User: The target is a ricin B lectin domain-containing protein from Pseudonocardiaceae, and the binder is a 72-residue minibinder.

Target sequence: MARVCAALLIAGASLVGATGTASAAEVFQTFRNVYSGLCLDDSRDFSVRTFHCNGTNYQRWGVTVWNDGTRQLRNVATNRCLGARKYGAGGVLTSGACGPSSVMSWYVRRAPNGIWFESQEVHADCLVDDGGDYAGGNYVGLTSCIGGHYPTDIAWG

Starting binder: MSSSSELSDKRHKRIYEKASKMSTSEAIEYFRKLLQKPAVDEEEVSESSEDELTADEKGFVYYLLHKLEKKQ

What does the site look like?

Advisor: It is mostly strands with adjoining loops. The binder's helix 1 lies against target Arg85, Tyr87 and Val92. Helix 3 runs from target Asp45 and Arg80 to a patch around Asp130, Tyr134 and Tyr139. All structures and binding outcomes here are computed by prediction, not measured.

User: With the starting design as the baseline, what does the binder replacement E42K do?

Advisor: It is predicted to weaken binding. Glu42, in a binder loop, forms a salt bridge with target Arg44. Lysine puts a positive charge beside that arginine, which probably turns attraction into repulsion. The mutant has no reliable placement on the target, so its own contacts are unknown.

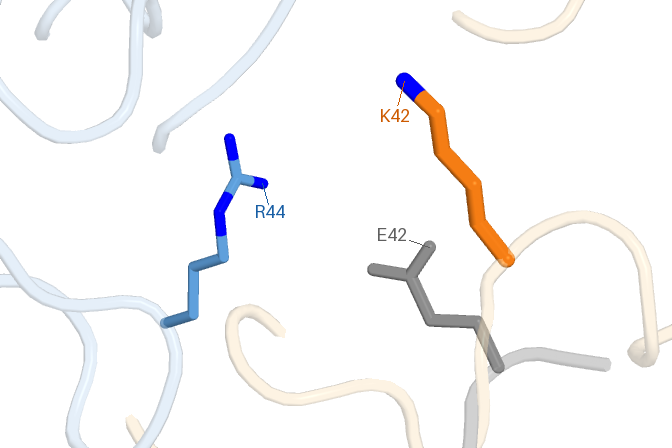
E42K beside target Arg44, with the old side chain gray, the new one orange and target residues blue. Only one of the repeated predictions is pictured each time, with dashes for its possible hydrogen bonds; a bond that most other predictions lack is treated as absent in the text.

User: What about Y16F/F60L/K70D?

Advisor: This mutant is predicted to weaken binding, and its pose is uncertain. Binder Tyr16 and Phe60 both rest on target Tyr87 and Val92, while Lys70 pairs with target Asp130. Losing a hydroxyl, losing a ring and setting acid against acid could each contribute.

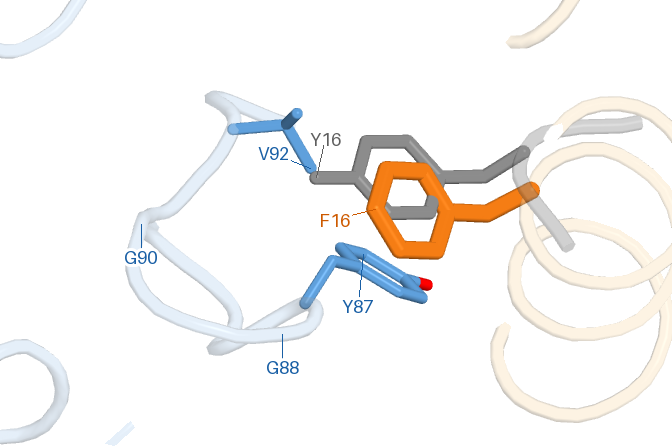
Y16F with target Tyr87, Gly88, Gly90 and Val92.

User: How does D9L fare?

Advisor: The prediction is that it greatly weakens binding. Asp9 in helix 1 forms a salt bridge with target Arg85 and a hydrogen bond to target Tyr87. Leucine is similar in size, but its side chain can do neither, which may explain why the binder finds no clear position.

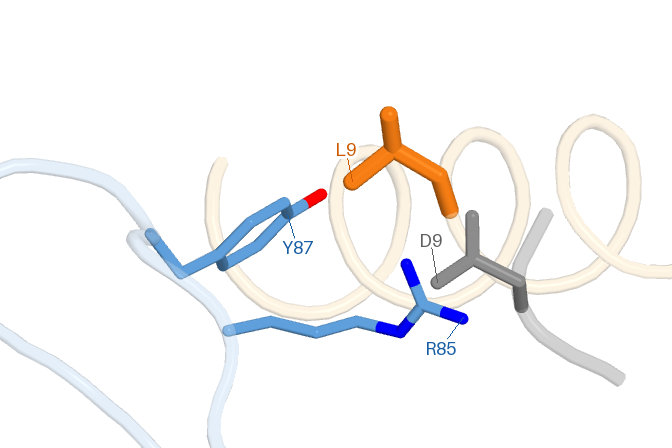
D9L with target Arg85 and Tyr87.

User: And K13M?

Advisor: It too is predicted to weaken binding sharply, leaving no dependable pose. Lys13 in helix 1 lies against target Tyr87. Methionine keeps a long, flexible chain but drops the charge. The positive charge may matter, though that packing contact alone doesn't explain so large a loss.

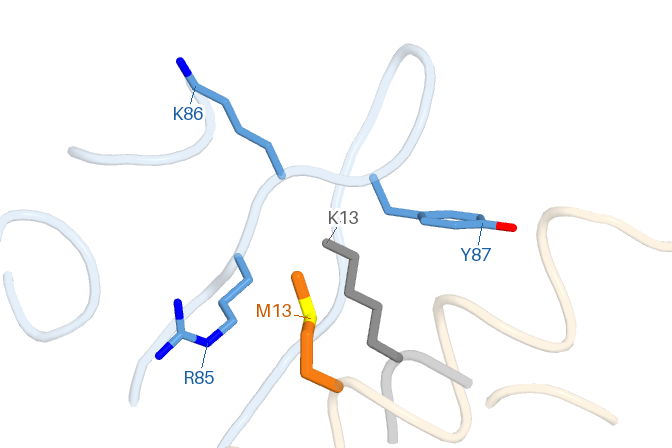
K13M with target Arg85, Lys86 and Tyr87.

User: What happens with S5I/D9G/A55R?

Advisor: Together they are predicted to weaken binding, with an unresolved pose. Binder Ser5 has no lasting target contact, and Ala55 touches target Asp45. Glycine at 9 removes the side chain that holds target Arg85 and Tyr87 and tends to loosen helices. It is a reasonable suspect, but the effects can't be separated.

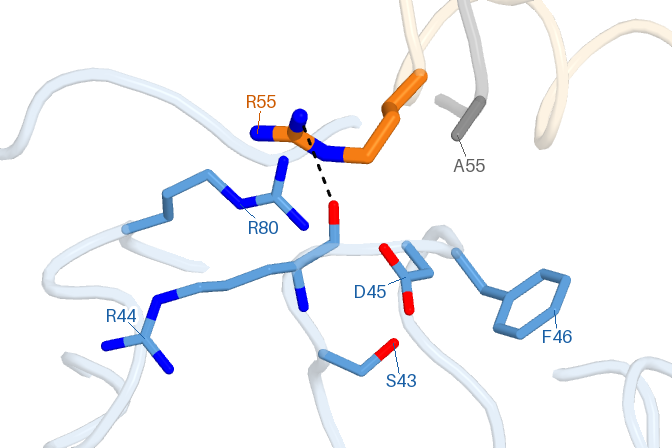
A55R with target Ser43, Arg44, Asp45, Phe46 and Arg80.

User: What does F60L do by itself?

Advisor: Alone, it is predicted to weaken binding. Phe60 in helix 3 covers target Tyr87 and Val92. Leucine is also hydrophobic, but its smaller, branched shape may fill that space less well than a flat ring. The mutant's placement is too uncertain to confirm this.

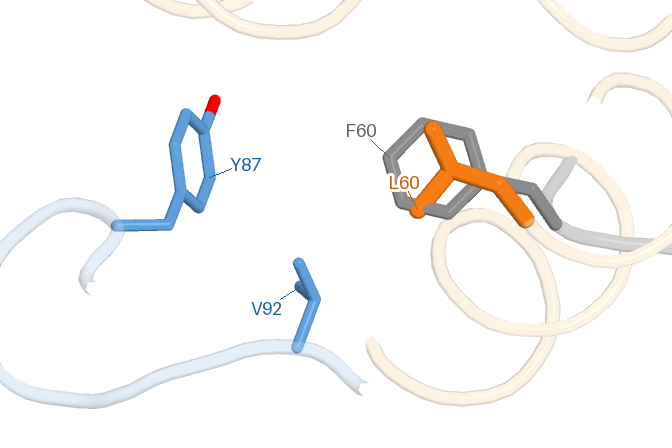
F60L with target Tyr87 and Val92.

User: How about H66L?

Advisor: H66L is predicted to weaken binding considerably. His66 in helix 3 hydrogen-bonds to the backbone of target Asp130 and leans on target Tyr139. Leucine has neither a ring nor a polar group, so it probably can't fill this double role, and no trustworthy pose emerges.

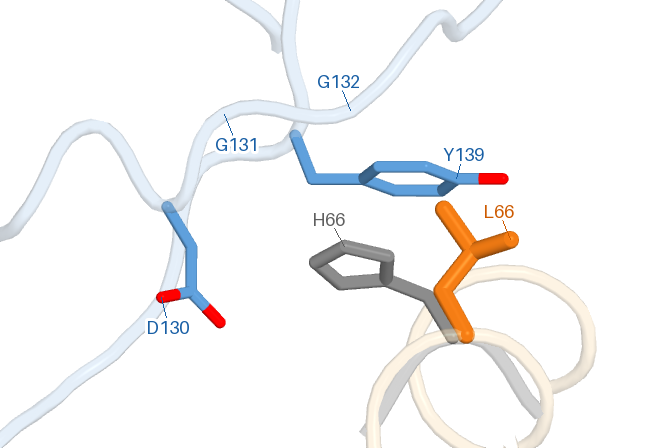
H66L laid onto the earlier design's pose, with target Asp130, Gly131, Gly132 and Tyr139.

User: What comes of Y16F/E47S/Y62R?

Advisor: This combination is predicted to weaken binding greatly, without a settled pose. Binder Tyr16 loses its hydroxyl near target Tyr87, and Tyr62 loses the ring that meets target Tyr134. Glu47, in a binder loop, has no regular target contact. No single replacement can be assigned the loss.

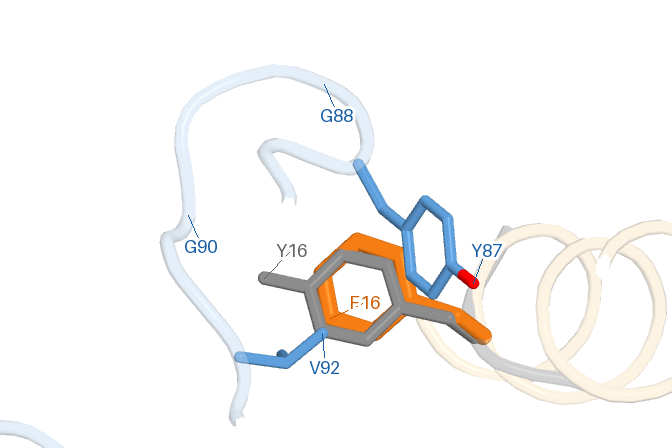
Y16F laid onto the earlier design's pose, with target Tyr87, Gly88, Gly90 and Val92.

User: And A55P?

Advisor: Proline there is predicted to weaken binding. It still touches target Asp45, as the binder's alanine does, but binder Tyr16 loses contact with target Val92. Proline's rigid backbone may shift helix 3 enough to alter how the whole binder sits.

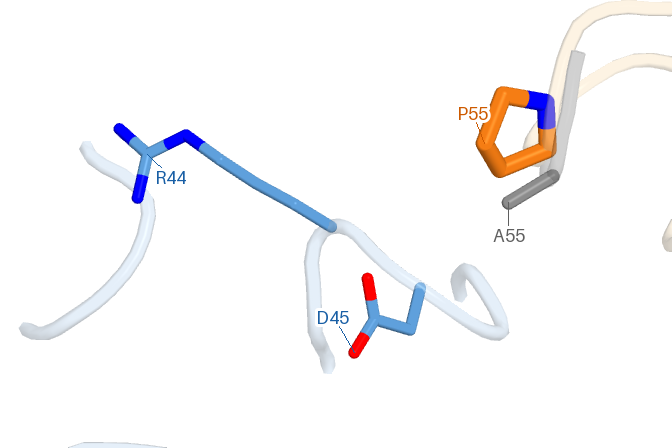
A55P with target Arg44 and Asp45.

User: What is the outcome for K70Y?

Advisor: It is predicted to weaken binding substantially. Lys70, late in helix 3, forms a salt bridge with target Asp130 and a hydrogen bond to its backbone. Tyrosine is bulky and uncharged, so losing that pairing is a plausible cause, though the mutant can't be placed reliably.

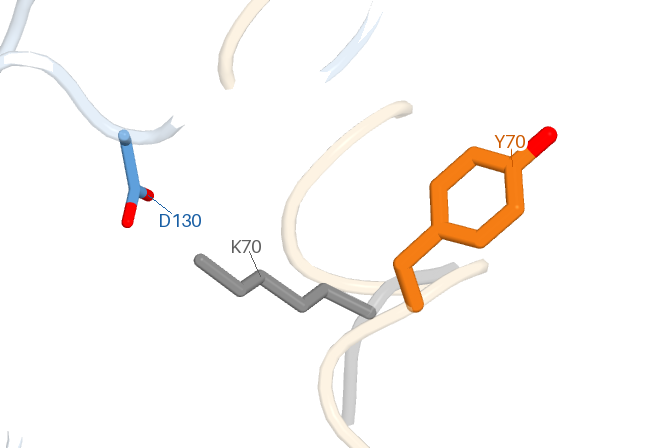
K70Y with target Asp130.

User: What about M1Q/D56W/H66A?

Advisor: The mutant is predicted to weaken binding severely, and its position is unclear. Binder Met1 has no stable target contact. Tryptophan puts a large ring where Asp56 pairs with target Arg80, while alanine removes the side chain that reaches target Asp130 and Tyr139. Either could be costly.

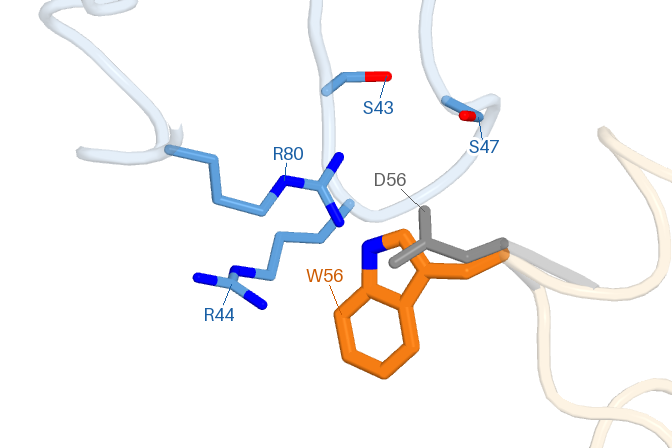
D56W laid onto the earlier design's pose, with target Ser43, Arg44, Ser47 and Arg80.

User: How does K13F/Y16W/H66I compare?

Advisor: It is predicted to weaken binding by a wide margin, with no convincing pose. Binder positions 13 and 16 both gain bulk beside target Tyr87, which might crowd it. Isoleucine at 66 also cannot make histidine's hydrogen bond to target Asp130. Their shares are unknown.

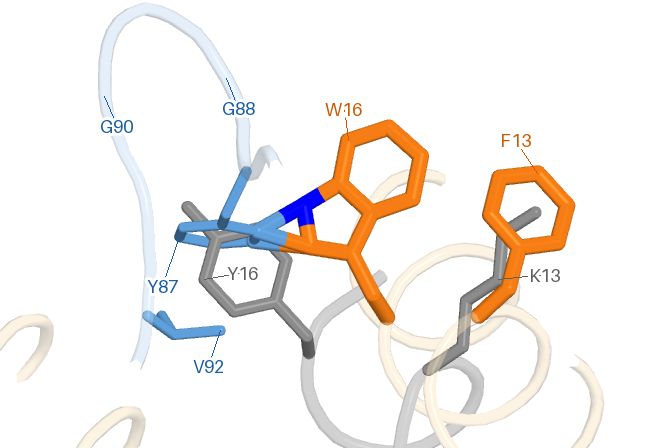
Y16W and K13F with target Tyr87, Gly88, Gly90 and Val92.

User: And K13Y alone?

Advisor: That is predicted to weaken binding greatly. A ring might seem a good partner for target Tyr87, yet the mutant has no well-defined pose. Methionine, phenylalanine and tyrosine all lack the charge of binder Lys13, so that charge may be the missing ingredient.

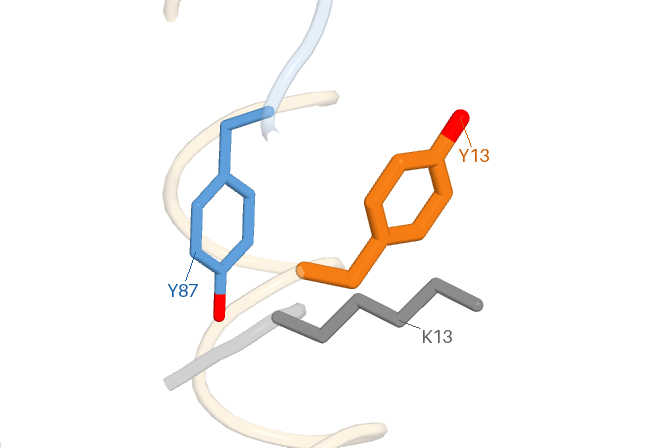
K13Y with target Tyr87.

User: What does S5I do on its own?

Advisor: It is predicted to weaken binding, and the pose becomes doubtful. Ser5, early in helix 1, has no persistent target contact in the baseline, so the contacts don't explain this. A branched hydrophobic side chain may simply suit this spot less than a small polar one.

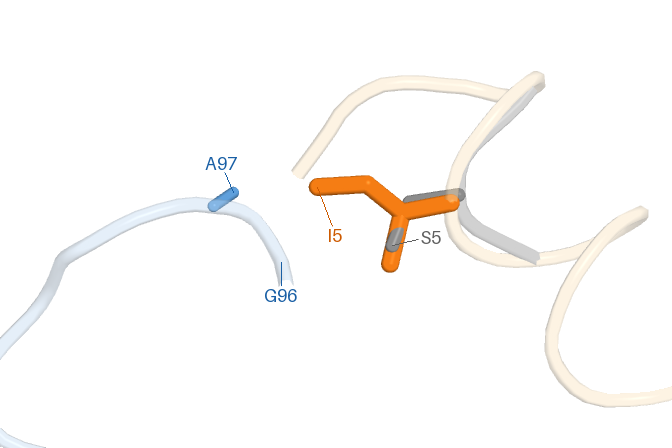
S5I laid onto the earlier design's pose, with target Gly96 and Ala97.

User: What happens with D9E/H12Y/K67A?

Advisor: These are predicted to weaken binding strongly, leaving the placement uncertain. Glutamate keeps binder Asp9's charge near target Arg85 but lengthens its reach. Tyrosine enlarges the ring at 12 against target Tyr87, and alanine removes Lys67's salt bridge with target Asp130. Any of them could be responsible.

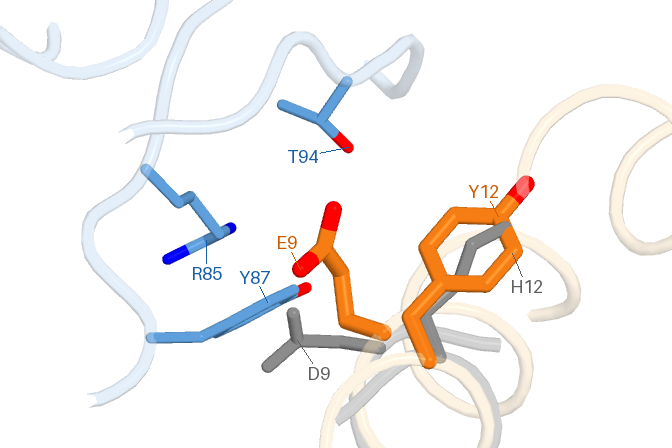
D9E and H12Y laid onto the earlier design's pose, with target Arg85, Tyr87 and Thr94.

User: How does D56Q fare?

Advisor: It is predicted to strengthen binding. Position 56 in helix 3 gives up its salt bridge with target Arg80 and instead hydrogen-bonds to both the side chain and backbone of target Ser95. Glutamine is longer than aspartate and can donate as well as accept hydrogen bonds, which probably suits that serine. This mutant becomes the baseline.

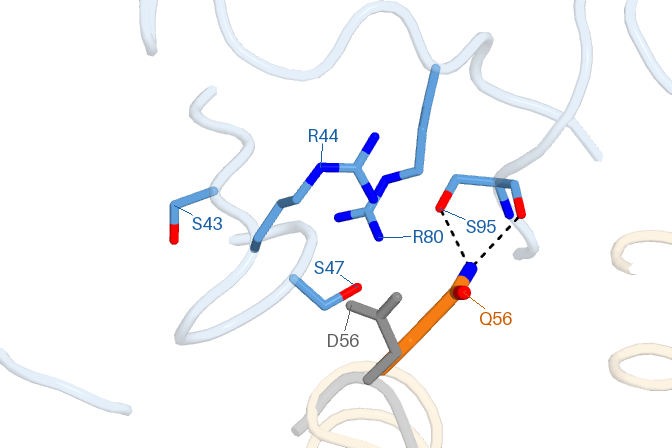
D56Q with target Ser43, Arg44, Ser47, Arg80 and Ser95.

User: What does H66Y do on that baseline?

Advisor: Tyrosine is predicted to strengthen binding. It keeps histidine's contacts with the target's Asp130 backbone and Tyr139, and also rests against target Gly132 and hydrogen-bonds to its backbone. Binder Tyr63 gains a hydrogen bond to Asp130, while Lys70 loses its bond to that residue's backbone and Phe60 leaves target Tyr87. Unlike leucine, isoleucine or alanine, tyrosine offers a ring with a hydrogen-bond donor, apparently what this spot favors. The baseline now carries D56Q/H66Y.

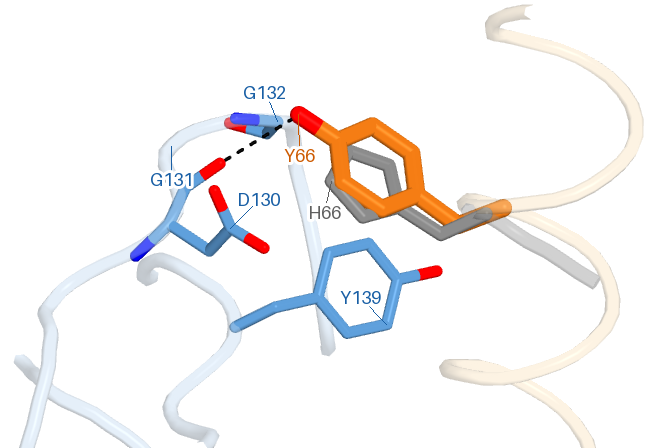
H66Y with target Asp130, Gly131, Gly132 and Tyr139.

User: What about S5D/G59A/Y62F?

Advisor: The combination is predicted to strengthen binding. In this baseline binder Ser5 hydrogen-bonds to the backbone of target Ala97; aspartate keeps that bond and adds contact with target Gly96. Binder Gly59 only grazes target Tyr134, whereas alanine's methyl group sits against it and may also steady helix 3. Phe62 stays on Tyr134 but gives up tyrosine's contact with target Tyr139. None can be credited individually, and all join the baseline.

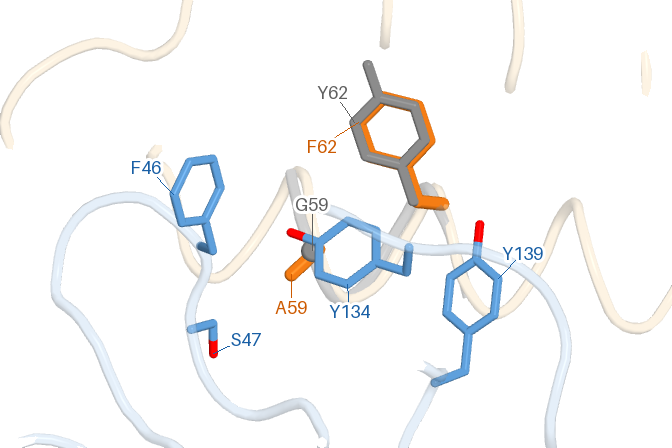
Y62F and G59A with target Phe46, Ser47, Tyr134 and Tyr139.

User: And Y16R/E42L/F60V?

Advisor: That mutant is predicted to weaken binding greatly. Binder Arg16 still meets target Tyr87 but loses Val92, which Val60 continues to touch. Leu42 drops glutamate's faint contacts with target Arg44 and Arg80. Binder Leu64 gains contact with Tyr87, but Asp9 loses its hydrogen bonds there and Asp5 leaves target Gly96. Removing both rings may unseat helix 1, although the replacements aren't separated. The baseline stands.

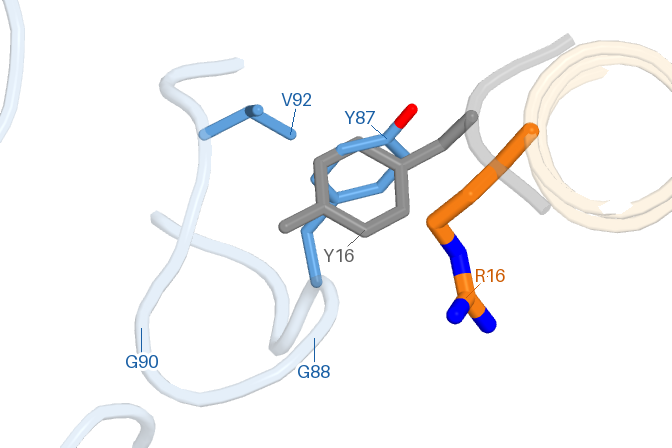
Y16R with target Tyr87, Gly88, Gly90 and Val92.

User: Which design comes out best overall?

Advisor: The one carrying S5D/D56Q/G59A/Y62F/H66Y. It is predicted to bind far more strongly than the starting design, and its modelled interface is confident.

Final binder: MSSSDELSDKRHKRIYEKASKMSTSEAIEYFRKLLQKPAVDEEEVSESSEDELTAQEKAFVFYLLYKLEKKQ

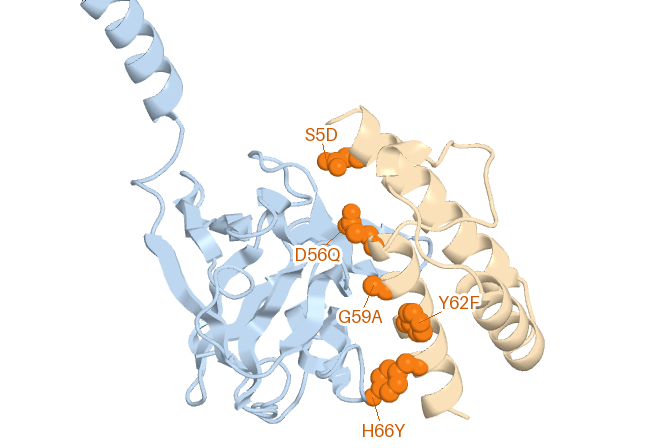
The final complex, with the target pale blue, the binder pale orange and side chains that differ from the start as orange spheres.

User: What does this target want from a binder?

Advisor: On helix 1, the predictions favor surrounding target Tyr87 with Asp9, His12, Lys13 and Tyr16. Position 9 suits a short acid that also pairs with target Arg85, and 13 prefers lysine to the uncharged alternatives tried. Rings at 16 and 60 cover target Val92, though only position 60 is tested alone. A small polar residue at 5 meets target Gly96 and Ala97.

On helix 3, they favor glutamine at 56 for target Ser95, and tyrosine at 66 for the target's Asp130 and Gly132 backbone and Tyr139 ring. Binder Tyr63 and Lys67 also hold Asp130. Ala59 and Phe62 lie against target Tyr134, with support only as part of a combination.

The predictions argue against leucine at 9, 60 or 66, isoleucine at 5 and proline at 55. In the starting design they also disfavor lysine at 42 and tyrosine at 70, although neither position makes a steady contact in the final one. Above all, they discourage trading this interface's charged or hydrogen-bonding side chains for purely hydrophobic ones.